The starting design is a 65-residue minibinder with two helices, which lies against its target, a DUF3486 family protein from Actinomycetota, mainly through the second helix.

Starting design: DEETEEERKRKALKRYKREKKKLERRLAKVKKEEEEDDSEEEEDEIIFLEFLIEIIERLIEILAN

Target: MTSKADFTDQEWELVREGPPTAGMITLLASSGGTFRETWALAKTFAEARKQHGDSELLDALVAEKPEMKRYHSREEAEKEGLSRLSQAVALLDQKASPEEVESYKRFTLSVAERVAEAHKEQGTSVSAEERDAIAKIESTLGRKREGEFQ

Modelled complex:
Amino acid sequence: MTSKADFTDQEWELVREGPPTAGMITLLASSGGTFRETWALAKTFAEARKQHGDSELLDALVAEKPEMKRYHSREEAEKEGLSRLSQAVALLDQKASPEEVESYKRFTLSVAERVAEAHKEQGTSVSAEERDAIAKIESTLGRKREGEFQ
Amino acid sequence: DEETEEERKRKALKRYKREKKKLERRLAKVKKEEEEDDSEEEEDEIIFLEFLIEIIERLIEILAN
């Protein structure tokens, strides 16, 4: 079990910004985002905050208002945001249990997916740009798909 | 037929600024109610609204540049 107390303030900042940044990268991929997608990003965290998950790490992460770095373009957010997400995963690989790392990766990816799914204003499918952004996020997380049974 | 990129950005900015004003009024109302009734539900809505407004501010900054 890994908790917030196991991180320095700087390490915690790096870890906690990952999931909202993934959502923001996805939102920006769809022509600067729609209000629906903006709402979905914020709602995903509101819902997670009400749920007591299997992870003390995630519970601590969603307990406060999410924080993100300030980016000046879509391209900067993607490039720097993915770089920092990679650093966060590397830190968690060293400090957190395998179960908590997987939970973090799953939540981070789910944030991006929830944003992309809100792109149903004219249709029922995720845009090509959002699929591409999600693929980059998934690759950055290094997540394996072996555990999706049932 | 096809809108210019500048026209699309201008329309999006106008909508985001309008939605931001609505959300700020909502936030102010919920904060006042929370001061009178210290409920967990109102605290959660404040966090939701503050984050939503922050996302919109980030989008406005990107579109304006």
């Amino acid at each position: 079990m890994t908790s917030k107390a196991d991180f320095t303030d700087q390490e915690w900042e790096l870890v906690r910004e990952g999931p909202p940044t993934a959502g923001m990268i996805t939102l920006l991929a769809s022509s600067g985002g729609t209000f629906r997608e903006t709402w979905a990003l914020a709602k995903t965290f509101a819902e997670a905050r009400k749920q007591h998950g299997d992870s003390e790490l995630l519970d601590a992460l969603v307990a406060e208002k999410p924080e993100m770095k300030r980016y000046h373009s879509r391209e900067e957010a993607e490039k720097e945001g993915l770089s920092r997400l990679s650093q966060a995963v590397a830190l968690l690989d060293q400090k957190a249990s395998p179960e908590e790392v997987e939970s973090y990766k799953r939540f981070t990816l789910s944030v991006a997916e929830r944003v992309a799914e809100a792109h149903k204003e004219q249709g029922t499918s995720v845009s090509a740009e959002e699929r591409d952004a999600i693929a980059k996020i998934e690759s950055t997380l290094g997540r394996k798909r072996e555990g999706e049974f049932q | 037929d096809e809108e210019t990129e500048e026209e699309r950005k201008r329309k999006a900015l106008k909508r985001y600024k309008r939605e931001k004003k609505k959300l700020e009024r909502r936030l102010a109302k919920v904060k006042k109610e929370e001061e009178e009734d210290d409920s967990e539900e109102e605290e959660d809505e404040i966090i939701f609204l503050e984050f939503l407004i922050e996302i919109i501010e980030r989008l406005i900054e990107i579109l304006a540049n």

All the structures and binding outcomes here are computed predictions, and none has been measured.

At one end of helix 2, binder D44 forms salt bridges with target R49 and K50, and binder I47 rests against target R49 and K65. In the middle, binder F48, F51, L52 and I55 cover a largely hydrophobic surface around target A42. Further along, binder R58, L59 and I62 meet target M24, L27, L28 and the loop from M68 to S73. Helix 1 touches more lightly, with Y16, E19 and L23 beside target G33 and F35. This design is the current lead until a step improves on it.

Step 1 combines R15D, E19Q and I62L, and the predicted effect on binding is neutral. Binder L62 keeps the isoleucine's contacts with target L28, H72 and S73, while Q19 leans on target F35 as the glutamate did. Binder D15 only grazes that ring. These edits leave the packing much as it was and are not kept.

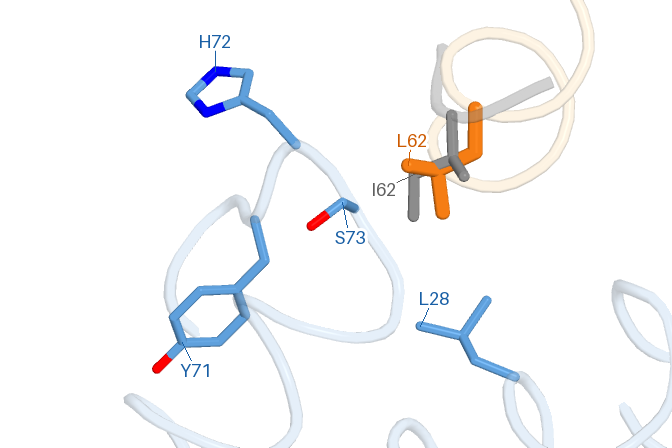
Binder I62L beside target L28, Y71, H72 and S73, with the old side chain gray, the new one orange and the target's residues blue. These views use one predicted model apiece and draw its polar contacts as dashes; the discussion ignores those that don't recur across predictions.

In step 2, with E19V, the binder is predicted to hold the target about as firmly as the current lead. Valine still packs against target F35, although binder L23 loses touch with it. The contact apparently has no need of a carboxylate. The lead stays unchanged.

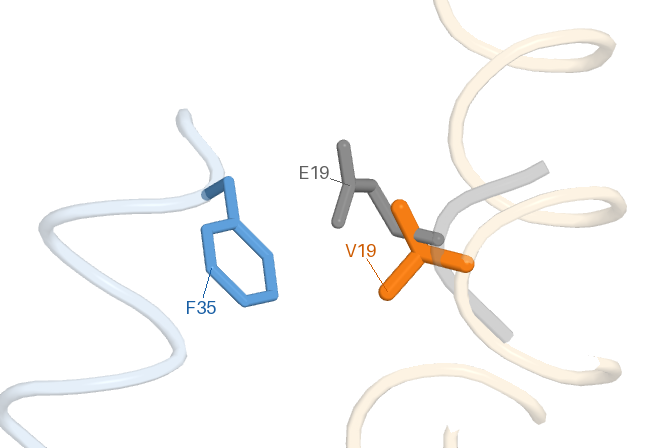
Binder E19V next to target F35.

With R58Y in place in step 3, the modelled target is engaged about as well as by the current lead. Tyrosine keeps the packing against target M24, M68 and R70 and adds Y71, trading hydrogen bonds to the M68 and K69 backbone for one to Y71. Binder E57 also gains a salt bridge with target R70. The exchange seems roughly even, and the arginine stays.

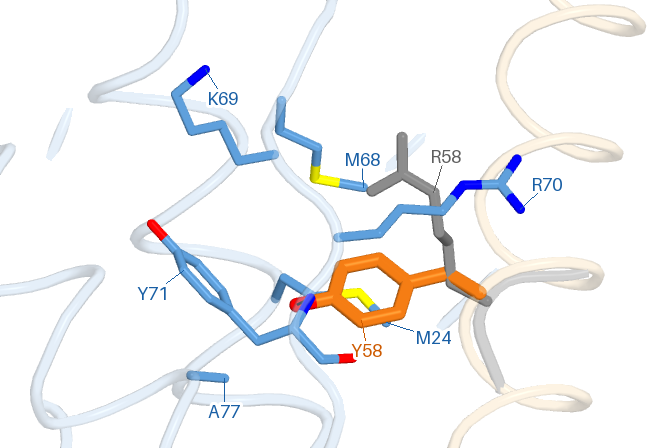
Binder R58Y among target M24, M68, K69, R70 and Y71.

Step 4 gives the binder Y16M, F51L and I56L, and this version is predicted to underperform the current lead. Methionine loses the tyrosine's hydrogen bond to the backbone of target G33 and scarcely reaches that loop. Binder L51 exchanges target L41 for K65, L56 adds target T38, and binder R58 loses part of its hold on target M68 and K69. The cost cannot be assigned to one edit, and all are dropped.

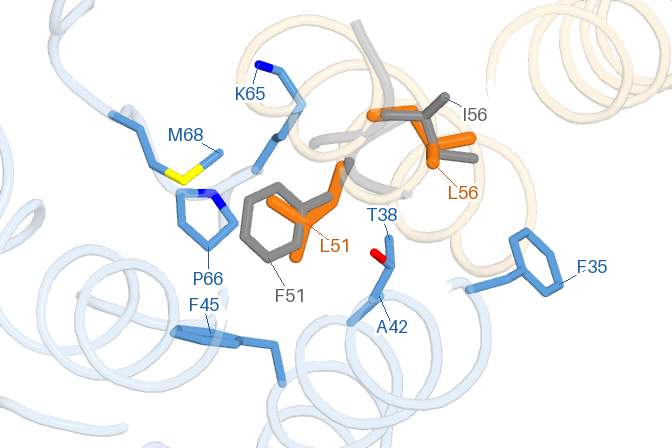
Binder F51L and I56L with target F35, T38, A42, F45, K65 and P66.

In step 5, the computed effect of I47L, F48W and I56W is detrimental. Binder L47 keeps the same partners, but W48 gives up target A42 and K43. Binder W56 adds target T38, while E19 and L23 on helix 1 come away from target F35. Perhaps the indoles are too bulky to sit well here, though neither is tested alone.

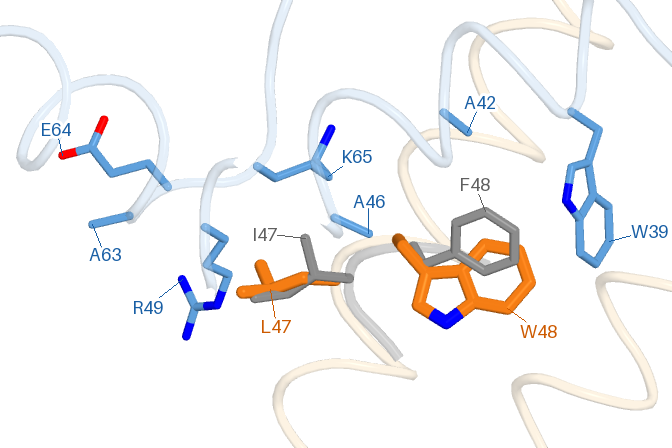
Binder F48W and I47L near target W39, A42, A46, R49 and K65.

With Y16N, F51W and I55W in step 6, the binder is expected to hold the target far less firmly. Both tryptophans lose target A42, W51 reaching to target A46 and R49 and W55 to target P20, P66 and M68. Binder R58 stops packing on target M24 and M68, and N16 only brushes the target. The large rings may be crowding the center of the interface.

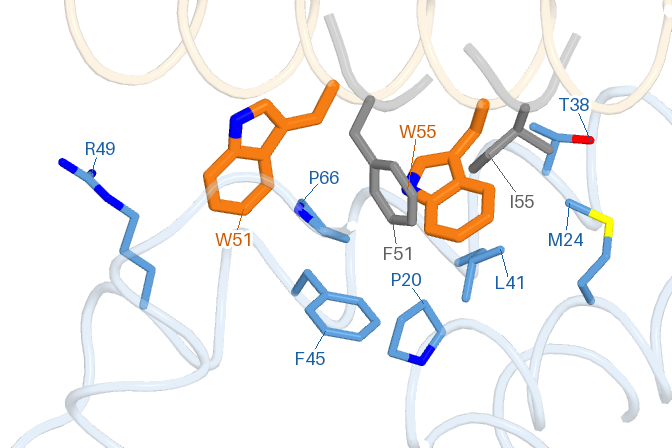
Binder F51W and I55W against target P20, M24, T38, L41, F45, R49 and P66.

Step 7 puts E19I, L52H and I55Y in place, and in the prediction the target is engaged far worse than by the current lead. Binder I19 stays on target F35. Binder H52 hydrogen-bonds to target T38, and Y55 to the backbone of target P20 and M24, while leaving T38 and A42. The new bonds plausibly fail to repay the burial of polar groups. As in step 6, an aromatic at binder position 55 is also a suspect.

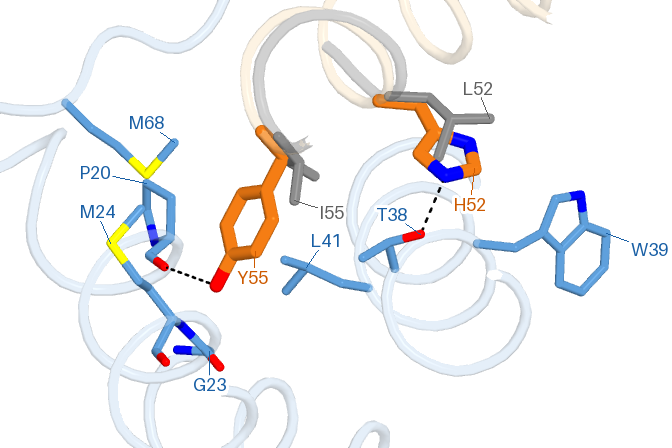
Binder I55Y and L52H with target P20, M24, T38, W39, L41 and M68.

The step 8 binder, carrying Y16W, R58Q and I62F, roughly matches the current lead in predicted binding. Binder W16 replaces a hydrogen bond with packing on target T34, F35 and T38, and F62 adds target Y71. Binder Q58 loses the arginine's bonds to the target backbone. Gains and losses may cancel, and nothing is carried forward.

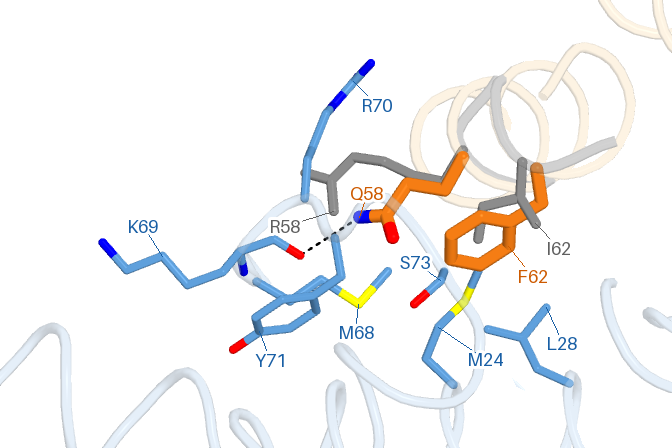
Binder R58Q and I62F beside target M24, L28, M68, R70, Y71 and S73.

The modelled effect of E19A, in step 9, is neutral. Even alanine reaches target F35, although binder L23 and I56 both lose contact with the ring. Together with the valine result, this suggests that binder position 19 is undemanding. The glutamate stays.

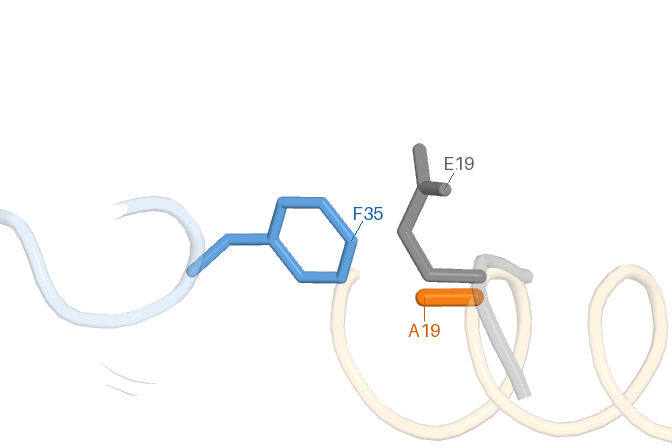
Binder E19A next to target F35.

With F51T in step 10, the binder holds the target about as firmly as before, by prediction. Threonine keeps target A42 and P66 but cannot reach L41 or F45. Elsewhere, binder I55 picks up target M68, and Y16 moves its hydrogen bond to target T38. The contacts do not really explain why losing a central ring costs so little. The starting design is still the current lead.

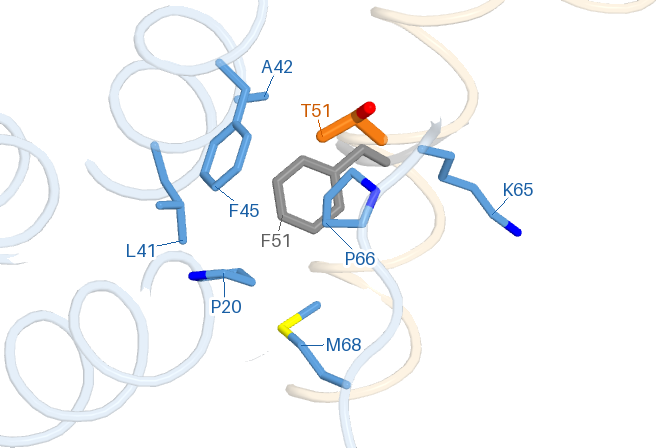
Binder F51T among target L41, A42, F45, K65, P66 and M68.

With I47Y in place in step 11, the target is predicted to be engaged better than by the current lead. The isoleucine touched only target R49 and K65. Tyrosine keeps both, adds F45, A46, V62, E64 and P66, and hydrogen-bonds to the backbone of target V62. The ring appears to fill the space between the target's helix and loop, with a partner available for its polar tip. This design becomes the current lead.

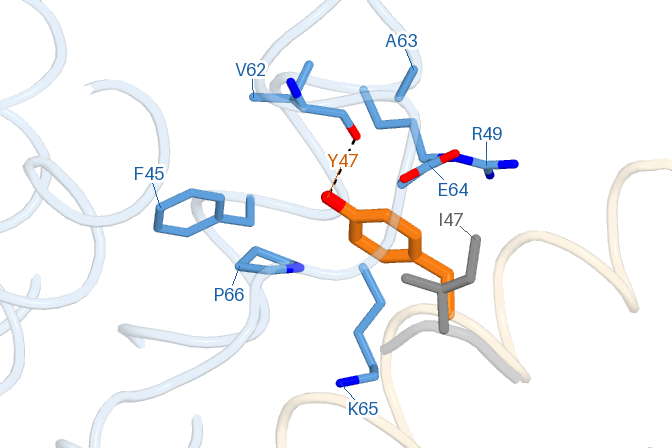
Binder I47Y with target F45, R49, V62, E64, K65 and P66.

Step 12 adds Y16F, E19K and N65Q, giving a binder that outperforms the current lead in computed binding. In that lead, binder Y16 hydrogen-bonds to the backbone of target G33 and T34 and touches F35. Phenylalanine forgoes those bonds and packs on T34, F35 and T38. Binder K19 stays on target F35, and the longer Q65 settles against target H72, which asparagine hardly reached. Better packing at these edges is a plausible cause, but no edit is isolated. All three pass into the new lead, alongside Y47.

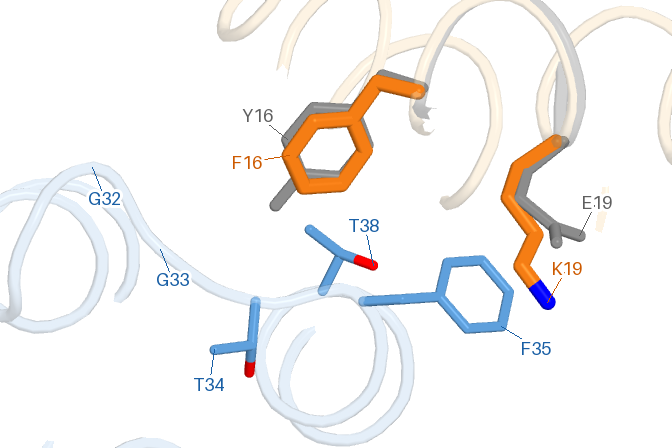
Binder Y16F and E19K near target G32, G33, T34, F35 and T38.

Step 13 tries R58Y on this new background, and its predicted effect is neutral. Tyrosine removes a positive charge close to target R70 and bonds to the backbone of target K69 and Y71 instead of M68. Binder E57 and E61 gain contacts with target R70, but F51 and E54 lose some of theirs with the target loop. It again looks like an even trade, and is not kept.

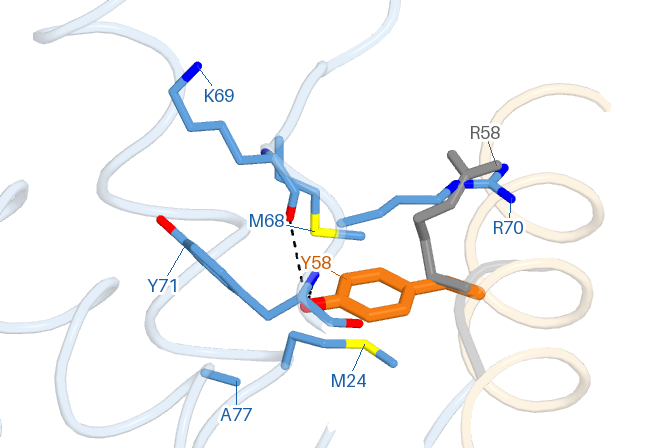
Binder R58Y beside target M24, M68, K69, R70 and Y71.

With A12K in step 14, the modelled binder holds the target about as firmly as the current lead. Alanine had no consistent contact, whereas lysine reaches the backbone of target S31 and G33. Hydrogen bonds from a flexible side chain at the rim probably gain little over bonds to water. The alanine stays.

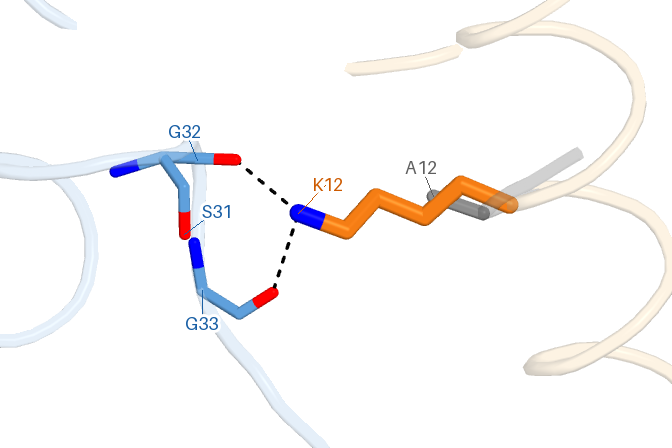
Binder A12K next to target S31, G32 and G33.

With A12K, K29Y and R58Y together in step 15, the target is expected to be engaged about as well as by the current lead. Binder K12 repeats its backbone bonds, Y58 bonds to the backbone of target Y71, and position 29 makes no lasting contact as either residue. Combining these edits brings no evident benefit, so the lead is unchanged.

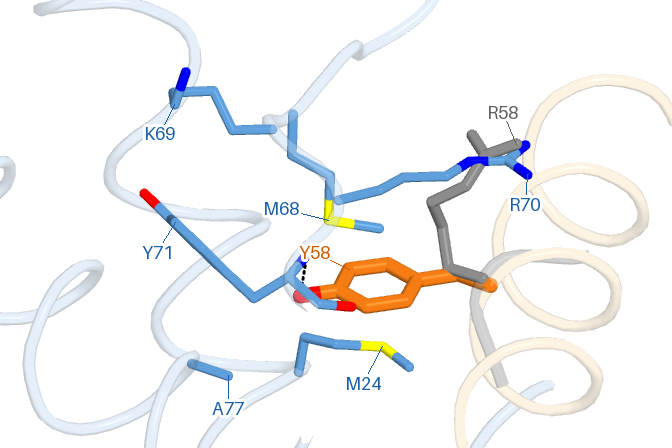
Binder R58Y with target M24, M68, R70 and Y71.

In step 16 the binder carries Y47F, I56Y and R58L, and it falls far short of the current lead in predicted binding. Binder F47 keeps most of the tyrosine's packing but loses target V62, hydrogen bond included. Binder L58 cannot bond to the backbone of target M68, and E54 stops packing on target E67 and M68. Binder Y56 gains a hydrogen bond to target T38. The loss of both backbone anchors could be responsible, as could the bulk at position 56.

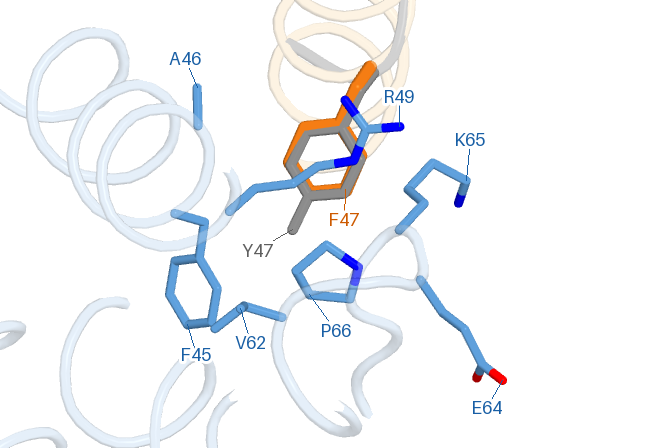
Binder Y47F among target F45, A46, R49, V62, E64, K65 and P66.

The best design overall is the one from step 12, carrying Y16F, E19K, I47Y and N65Q. It is predicted to bind far better than the start, and its interface is modelled with confidence.

Final design: DEETEEERKRKALKRFKRKKKKLERRLAKVKKEEEEDDSEEEEDEIYFLEFLIEIIERLIEILAQ

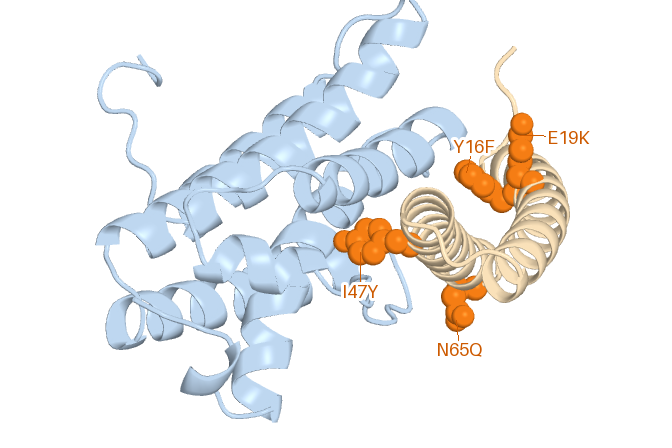
The whole final complex, with the target pale blue, the binder pale orange and the side chains that differ from the start as orange spheres.

Against this target, the predictions favor a helix with a hydrophobic middle and polar anchors on either side. The clearest preference is tyrosine at binder position 47, packed between target F45, R49 and the E64 to P66 loop and bonded to the V62 backbone. Binder F48, F51, L52 and I55 cover the surface around target A42, although position 51 tolerates threonine, and L59 and I62 extend the packing to target L28. Binder D44, E54 and E61 supply acidic partners for target R49, K65 and R70. Position 58 does about equally well with arginine or tyrosine, both of which pack and bond to the target's loop backbone.

At the edges, the predictions favor binder F16, K19 and Q65 as a set, though position 19 accepts varied side chains and extra hydrogen bonds from position 12 bring no clear gain. The changes to avoid, with the caution that each appears only alongside other edits, are aromatics at binder position 55 or 56, tryptophan at 48 or 51, histidine at 52, and removal of the hydrogen-bonding groups at 47 and 58 together. Positions 52, 55 and 56 seem best left aliphatic and moderate in size.